Interviewer: What is the target?

Designer: A DUF4911 domain-containing protein from Sporomusaceae, possibly just one domain of it. The binder is a helical minibinder of 91 residues. All structures and outcomes here are computed predictions, untested by experiment.

Interviewer: Here is the target: MSRRYKGTSRFANTARKYEQDSNDIDIKLKACDINLFIRLLEGYENIVMIIPLEPKEGLVKLRPSPDTGDDVREILKTLPIEFEILG

And the starting binder: SEYLRLLKIAKEVAEEILRMVKEGREPSNEVRRAFAHVKIKIYAYDRAFVEEMFDFRDKFKEYMRSGNREEAIRVTERIIKRIEELIREEQ

This is the structural model for those sequences.
Amino acid sequence: MSRRYKGTSRFANTARKYEQDSNDIDIKLKACDINLFIRLLEGYENIVMIIPLEPKEGLVKLRPSPDTGDDVREILKTLPIEFEILG
Amino acid sequence: SEYLRLLKIAKEVAEEILRMVKEGREPSNEVRRAFAHVKIKIYAYDRAFVEEMFDFRDKFKEYMRSGNREEAIRVTERIIKRIEELIREEQ
Repeated sequence: MSRRYKGTSRFANTARKYEQDSNDIDIKLKACDINLFIRLLEGYENIVMIIPLEPKEGLVKLRPSPDTGDDVREILKTLPIEFEILG
Repeated sequence: SEYLRLLKIAKEVAEEILRMVKEGREPSNEVRRAFAHVKIKIYAYDRAFVEEMFDFRDKFKEYMRSGNREEAIRVTERIIKRIEELIREEQ
């Protein structure tokens, strides 16, 4: 990956594409785990939108409904996958 | 065992899905979340079965979208039978 280049620019550009929501949860995990992460969360599509920002880099945005953010955060605690919630 | 407990919950939820579909209804949001939740927990014990649960979801969703209610019933009955087999093995 071109670092000057893809890391920082990728986040900035992706953030502009998706308007910021105060309840958004930005996730970083291993690229090899991203499909499983999405598959395990697909059953919750009624309370959270899953937005793959950069799947090859393990970057996913979770967008809860206005009142489901806490529920989504509790679900994340149950996942059998290592991931980081980005600031 | 915790796996046996989870399998019994998965069976209960799948049976509710079956009931709703036989009544001509879509599974409720509550039932869909319950199935998704138990699937996450089962992953710690039986990854191969979770792959079967993914396959069930894909087929069920497509059958319901395309109006193939009879096939949606069949795939739900199949996953229930698989859960019952796993319960027997675990006991």

Where do they meet?

Designer: The target offers Leu36, Arg39, Leu40 and Thr78 on helices, a loop from Glu42 to Ile47, and loop residues Leu79 and Pro80. The binder faces this partly hydrophobic, partly charged surface with its second and third helices. Every substitution is in the binder, and each variant is built on the running best and compared with it.

Interviewer: Does Asn29→Thr/Ile40→His/Arg57→Pro make the binder stick better?

Designer: No, predicted binding is far worse, with no reliable pose. Originally, binder Asn29 touches the target's Asn46, Ile40 sits against its Leu40, Tyr44, Thr78 and Leu79, and Arg57 pairs with its Glu42 and Glu45. A polar ring in a hydrophobic patch or a proline in helix 3 could each be responsible.

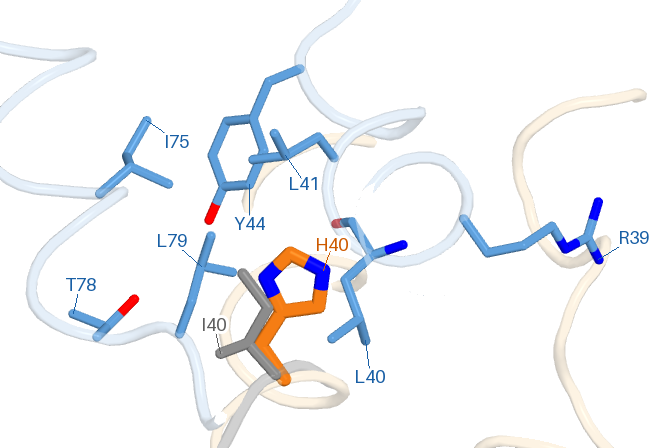
Ile40→His overlaid on the earlier pose near target Leu40, Tyr44 and Leu79, with the old side chain gray, the new orange and target residues blue. Throughout, dashed lines are the polar contacts of just the one model drawn; some don't hold up in repeat predictions, and the text doesn't count them.

Interviewer: How would Ser1→Asn/Asn29→Arg/Ile40→Thr fare?

Designer: Likely far worse. Position 1 stays out of contact, and Arg29 loses the target's Asn46. Thr40 hydrogen-bonds to the target's Tyr44 but keeps packing only against Leu79. Lost hydrophobic coverage is a plausible cause, though it isn't isolated.

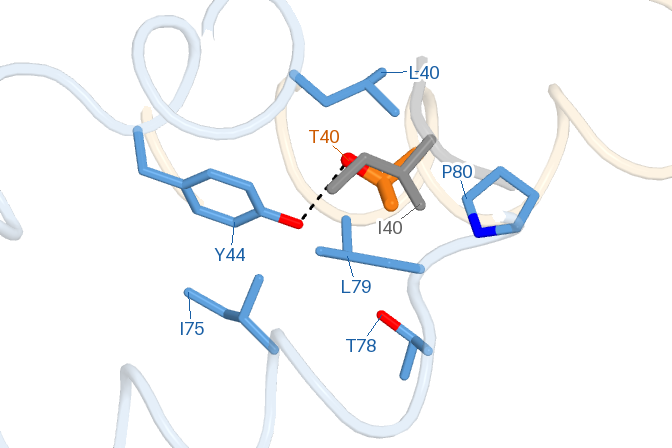
Ile40→Thr near target Leu40, Tyr44, Thr78 and Leu79.

Interviewer: Does Asp58→Asn damage binding?

Designer: It does; predicted binding suffers greatly. Asp58, on helix 3, forms a salt bridge with the target's Arg39, whereas neutral asparagine makes no lasting contact. The backbones of binder His37 and Phe54 also lose hydrogen bonds to the target, so the cost may reflect a wider shift.

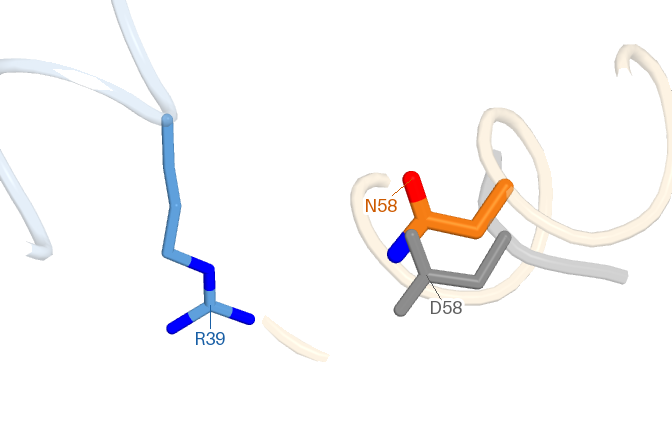
Asp58→Asn beside target Arg39.

Interviewer: What's the outcome of Ala36→Asn/His37→Lys/Ile40→Thr?

Designer: A large predicted reduction, with no convincing placement. On binder helix 2, Ala36 lies against the target's Gly43 and Tyr44, while His37 and Ile40 also contact that tyrosine. Changing all three may make this face too polar.

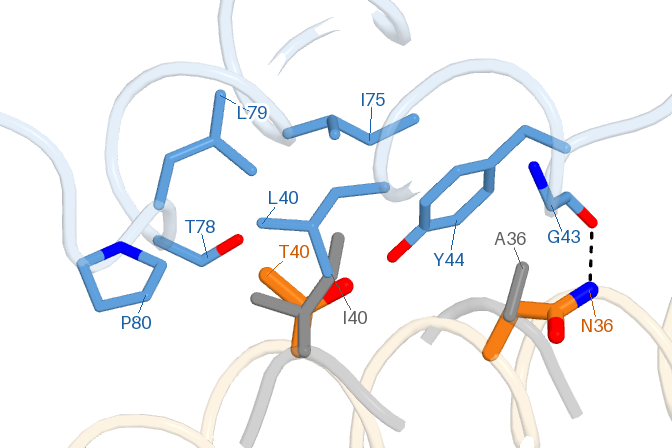
Ile40→Thr and Ala36→Asn near target Leu40, Gly43 and Tyr44.

Interviewer: Tell me whether Arg33→Leu/Phe54→Tyr/Arg57→Gln affects binding.

Designer: It seems to: modelled binding weakens sharply, and the pose is uncertain. Binder Arg33 normally leans on the target's Tyr44, and Phe54 on its Leu36, Arg39 and Leu40. Tyrosine adds a hydroxyl near those leucines, and glutamine removes the charge facing the target's glutamates. Their effects can't be separated.

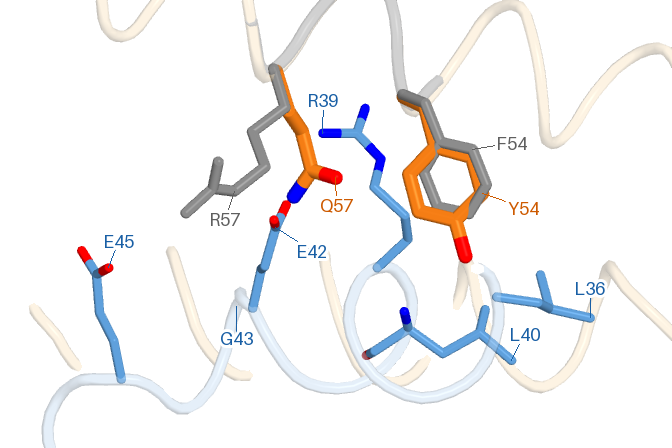
Phe54→Tyr and Arg57→Gln overlaid on the earlier pose near target Leu36, Arg39, Glu42 and Glu45.

Interviewer: Does His37→Phe/Lys39→Met/Tyr43→Met improve binding?

Designer: No, it is predicted to bind far worse. On helix 2, Phe37 only grazes the target's Tyr44, losing the hydrogen bond, and Met39 loses a faint contact with its Arg39. Met43 still packs against the target's Leu36 and Pro80. Binder Arg57 also loses its salt bridge to target Glu45, but no single culprit emerges.

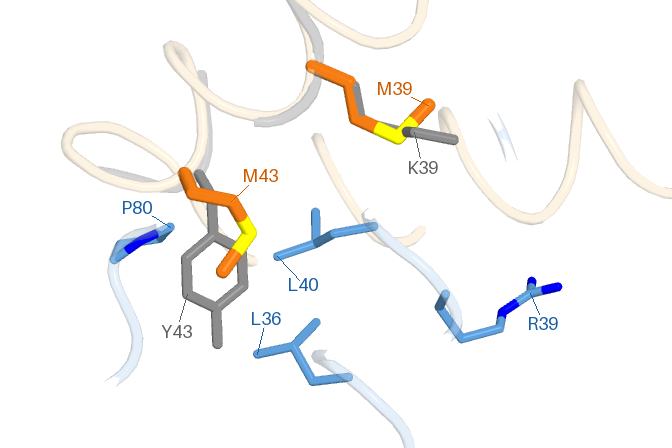
Tyr43→Met and Lys39→Met near target Leu36, Arg39 and Pro80.

Interviewer: Were the binder to carry His37→Ala, how would it fare?

Designer: Likely better, and this becomes the running best. The backbone hydrogen bond to the target's Tyr44 disappears, alanine just brushes that ring, and binder Ile40 stops packing against it. These losses don't explain the gain; perhaps a polar histidine is awkward here.

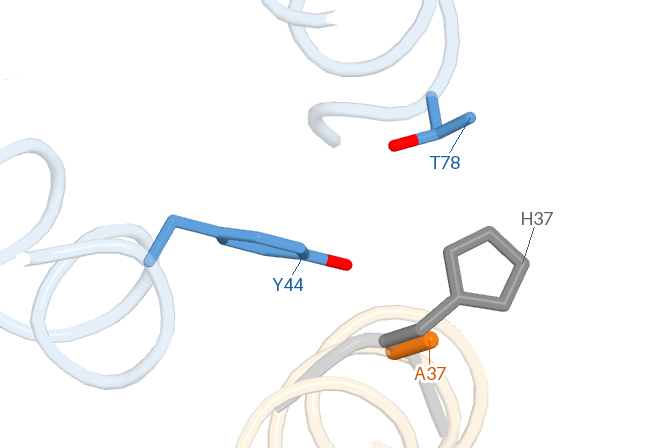
His37→Ala near target Tyr44 and Thr78.

Interviewer: Assess whether Arg33→Leu damages binding.

Designer: It does; binding is expected to suffer. Leucine packs against the target's Tyr44 as arginine does, and binder Ile40 even regains that contact. The contacts give no clear reason, though this helix 2 position may prefer some polarity beside the target's loop.

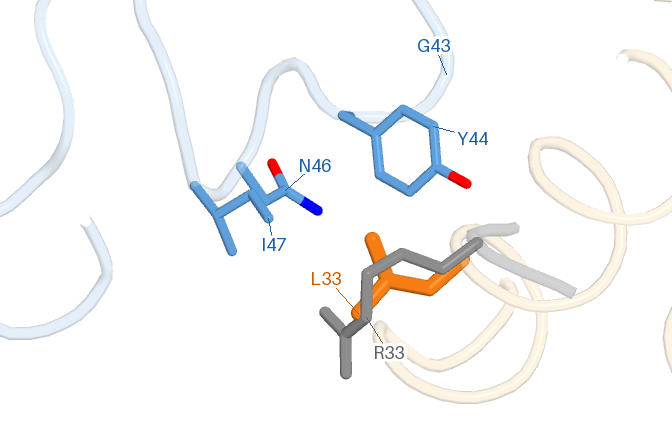
Arg33→Leu near target Tyr44, Asn46 and Ile47.

Interviewer: What comes of Phe54→Gln?

Designer: A large drop in predicted binding, and no dependable pose. The ring on helix 3 covers the target's Leu36, Arg39 and Leu40. A flexible, polar amide probably cannot replace that broad nonpolar surface.

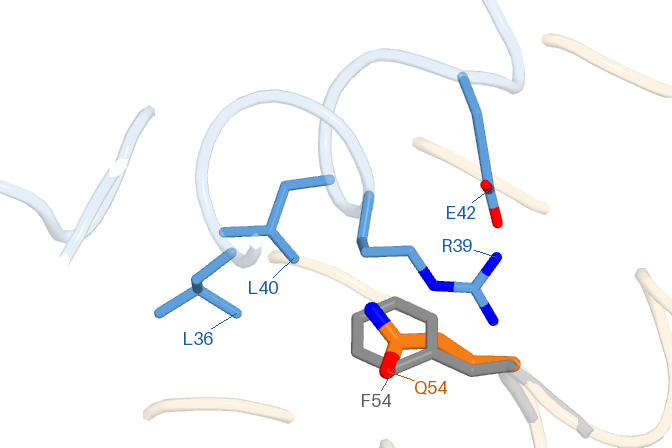
Phe54→Gln overlaid on the earlier pose near target Leu36, Arg39 and Leu40.

Interviewer: Does Arg33→His affect binding?

Designer: It seems to: predicted binding improves, so it is carried forward. Histidine keeps the packing against the target's Tyr44, adds Ile47 and hydrogen-bonds to Asn46. A ring that both packs and hydrogen-bonds apparently suits this loop better than arginine or leucine.

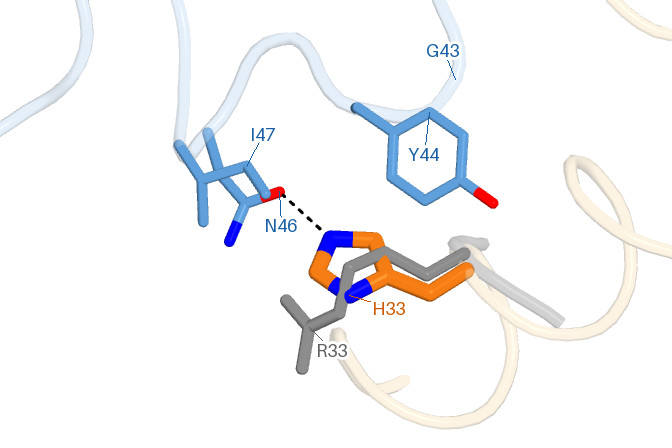
Arg33→His near target Tyr44, Asn46 and Ile47.

Interviewer: Does Ala44→Thr/Arg57→Tyr/Glu71→Gly make it stick better?

Designer: Yes, in the model, and all three join the running best. Binder Thr44 just reaches the target's Pro80, while position 71, on helix 4, makes no contact. Tyr57 trades arginine's salt bridges for packing against the target's Glu42 and Gly43. Meanwhile, binder Lys39 gains hydrogen bonds to the target's backbone and packs against its Leu40. That rearrangement may outweigh the lost charge pairs, but no one substitution can take the credit.

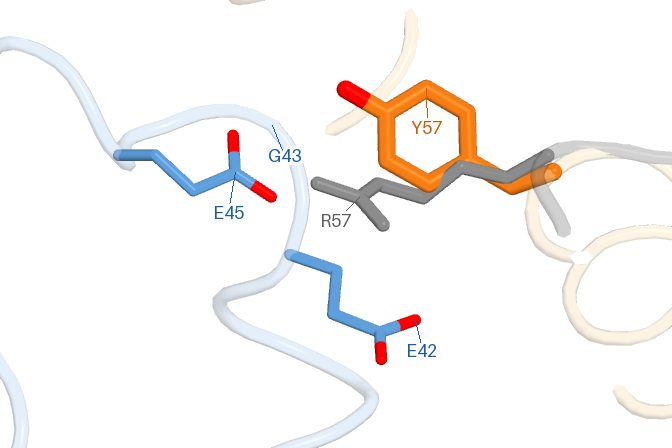
Arg57→Tyr near target Glu42, Gly43 and Glu45.

Interviewer: How would Asp55→Thr compare?

Designer: Likely on par, so the running best stands. Either side chain on helix 3 only skims the target's Arg39, suggesting that this charge contributes little.

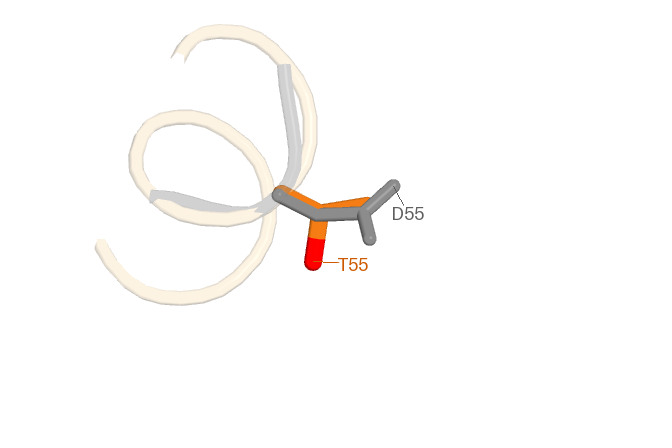
Asp55→Thr, with no target residue close enough to draw.

Interviewer: Is Asp58→Tyr damaging?

Designer: No, predicted binding is stable, and aspartate stays. Tyrosine makes no lasting contact, losing both the salt bridge to the target's Arg39 and a likely repulsion from its Glu42. Binder Lys61 pairs with target Glu45, perhaps compensating. So the Arg39 bridge looks dispensable here, although asparagine fares badly in the starting design.

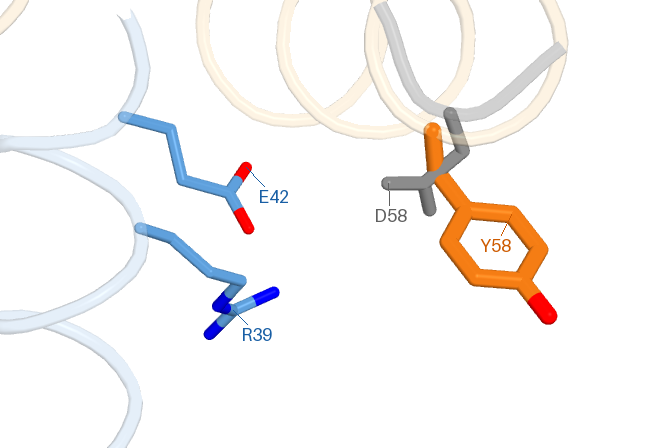
Asp58→Tyr near target Arg39 and Glu42.

Interviewer: What's the binding outcome of Phe54→Leu?

Designer: A predicted reduction. Leucine keeps the target's Arg39 but loses its Leu36 and Leu40, and binder Tyr43 loses that Leu40 too. Being hydrophobic seems insufficient without the ring's reach and shape.

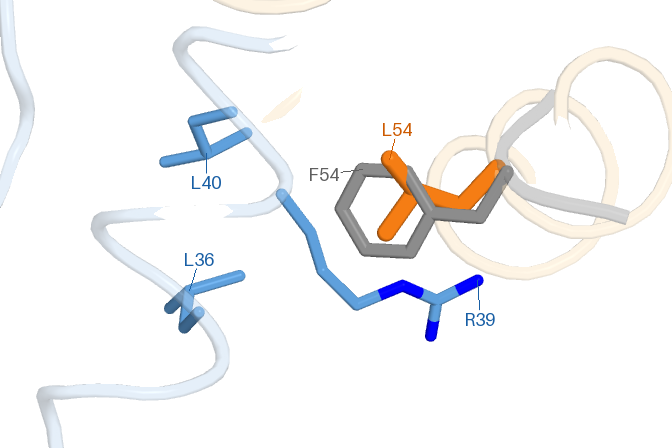
Phe54→Leu near target Leu36, Arg39 and Leu40.

Interviewer: Tell me whether Ala36→Val/Phe54→Tyr/Tyr57→Phe changes anything.

Designer: It seems to: computed binding weakens greatly. Binder Val36 adds contact with the target's Gly43, but Tyr54 loses both target leucines and Phe57 loses Glu42. Binder His33 also loses its hydrogen bond to target Asn46. Extra bulk at 36 or the hydroxyl at 54 might displace the helices; neither is isolated.

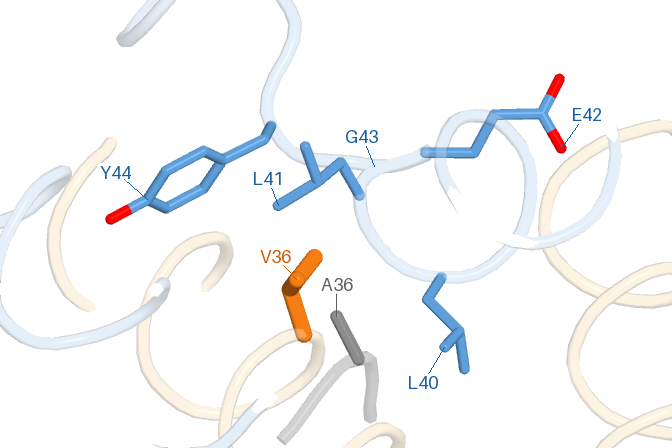
Ala36→Val near target Leu40, Gly43 and Tyr44.

Interviewer: Does Ala37→Lys/Lys39→Met/Asp58→Arg strengthen binding?

Designer: No, the prediction is far worse, with no trustworthy pose. Methionine cannot make binder Lys39's side-chain hydrogen bonds to the backbone of target Arg39, Leu40 and Glu42. Arg58 would put a positive charge near the target's Arg39, and Lys37 another beside its Tyr44. Any of these could contribute.

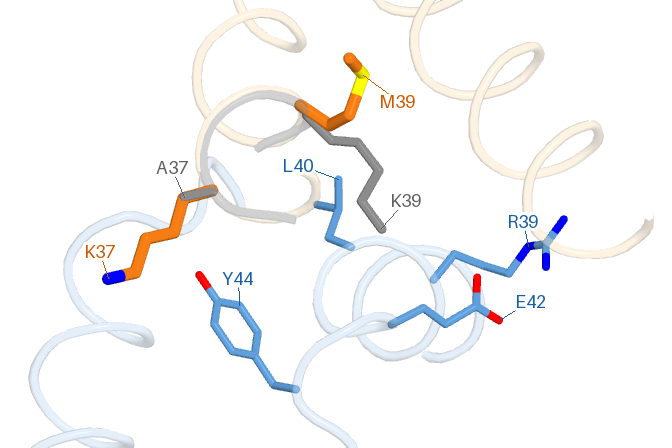
Lys39→Met and Ala37→Lys overlaid on the earlier pose near target Arg39, Leu40, Glu42 and Tyr44.

Interviewer: How would the binder fare with Ala37→Met?

Designer: Likely about the same, so alanine stays. Methionine swaps a light touch on the target's Tyr44 for packing against Ile75 and Thr78. There seems to be room for a longer nonpolar side chain, but no reward for it.

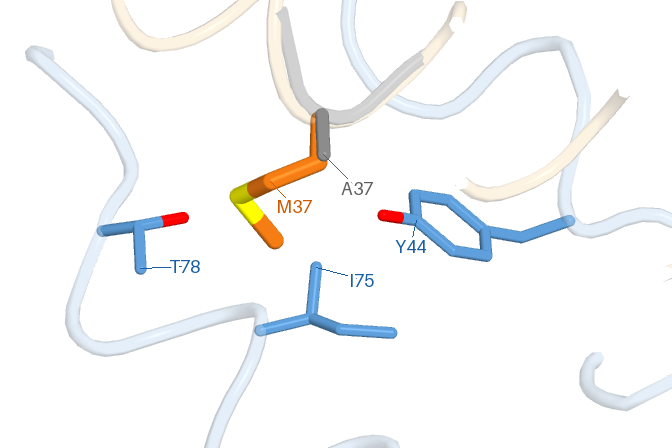
Ala37→Met near target Tyr44, Ile75 and Thr78.

Interviewer: Which design is best overall?

Designer: The one carrying Arg33→His/His37→Ala/Ala44→Thr/Arg57→Tyr/Glu71→Gly. It is predicted to bind far better than the start, with a confidently modelled interface.

Its sequence is: SEYLRLLKIAKEVAEEILRMVKEGREPSNEVRHAFAAVKIKIYTYDRAFVEEMFDFYDKFKEYMRSGNREGAIRVTERIIKRIEELIREEQ

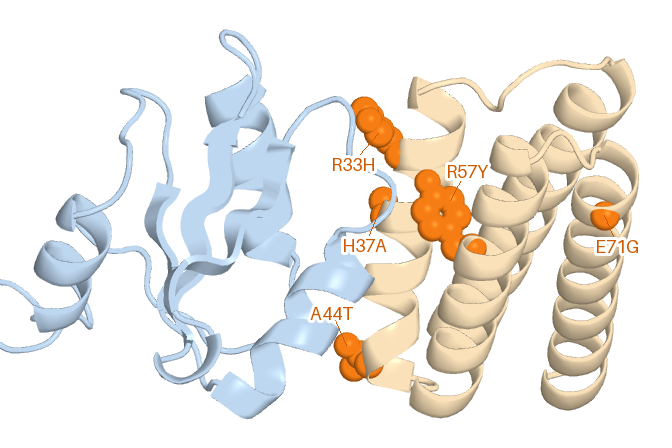
The final complex, with the target pale blue, the binder pale orange and side chains that differ from the start as orange spheres.

Interviewer: What does this target want from a binder?

Designer: The predictions favor a hydrophobic center, with binder Phe54 over the target's Leu36, Arg39 and Leu40. Ile40 and Tyr43 extend it toward the target's Leu79 and Pro80, though neither is changed alone.

Along the target's loop, they favor histidine at binder position 33, which both packs and hydrogen-bonds, and alanine or methionine at 37. The best design also has a small Ala36 against target Tyr44, Lys39 bonding to the target's backbone and Tyr57 against its Glu42 and Gly43, all supported only by combined substitutions. Charge seems more negotiable: binder Asp58 and Lys61 pair with target Arg39 and Glu42, yet position 58 tolerates tyrosine and 55 threonine.

The predictions argue against glutamine or leucine at binder position 54, leucine at 33 and, at least in the starting design, asparagine at 58. Polar residues at 40, methionine at 39, lysine at 37 and tyrosine at 54 appear only in poorly performing combinations, so they too warrant caution.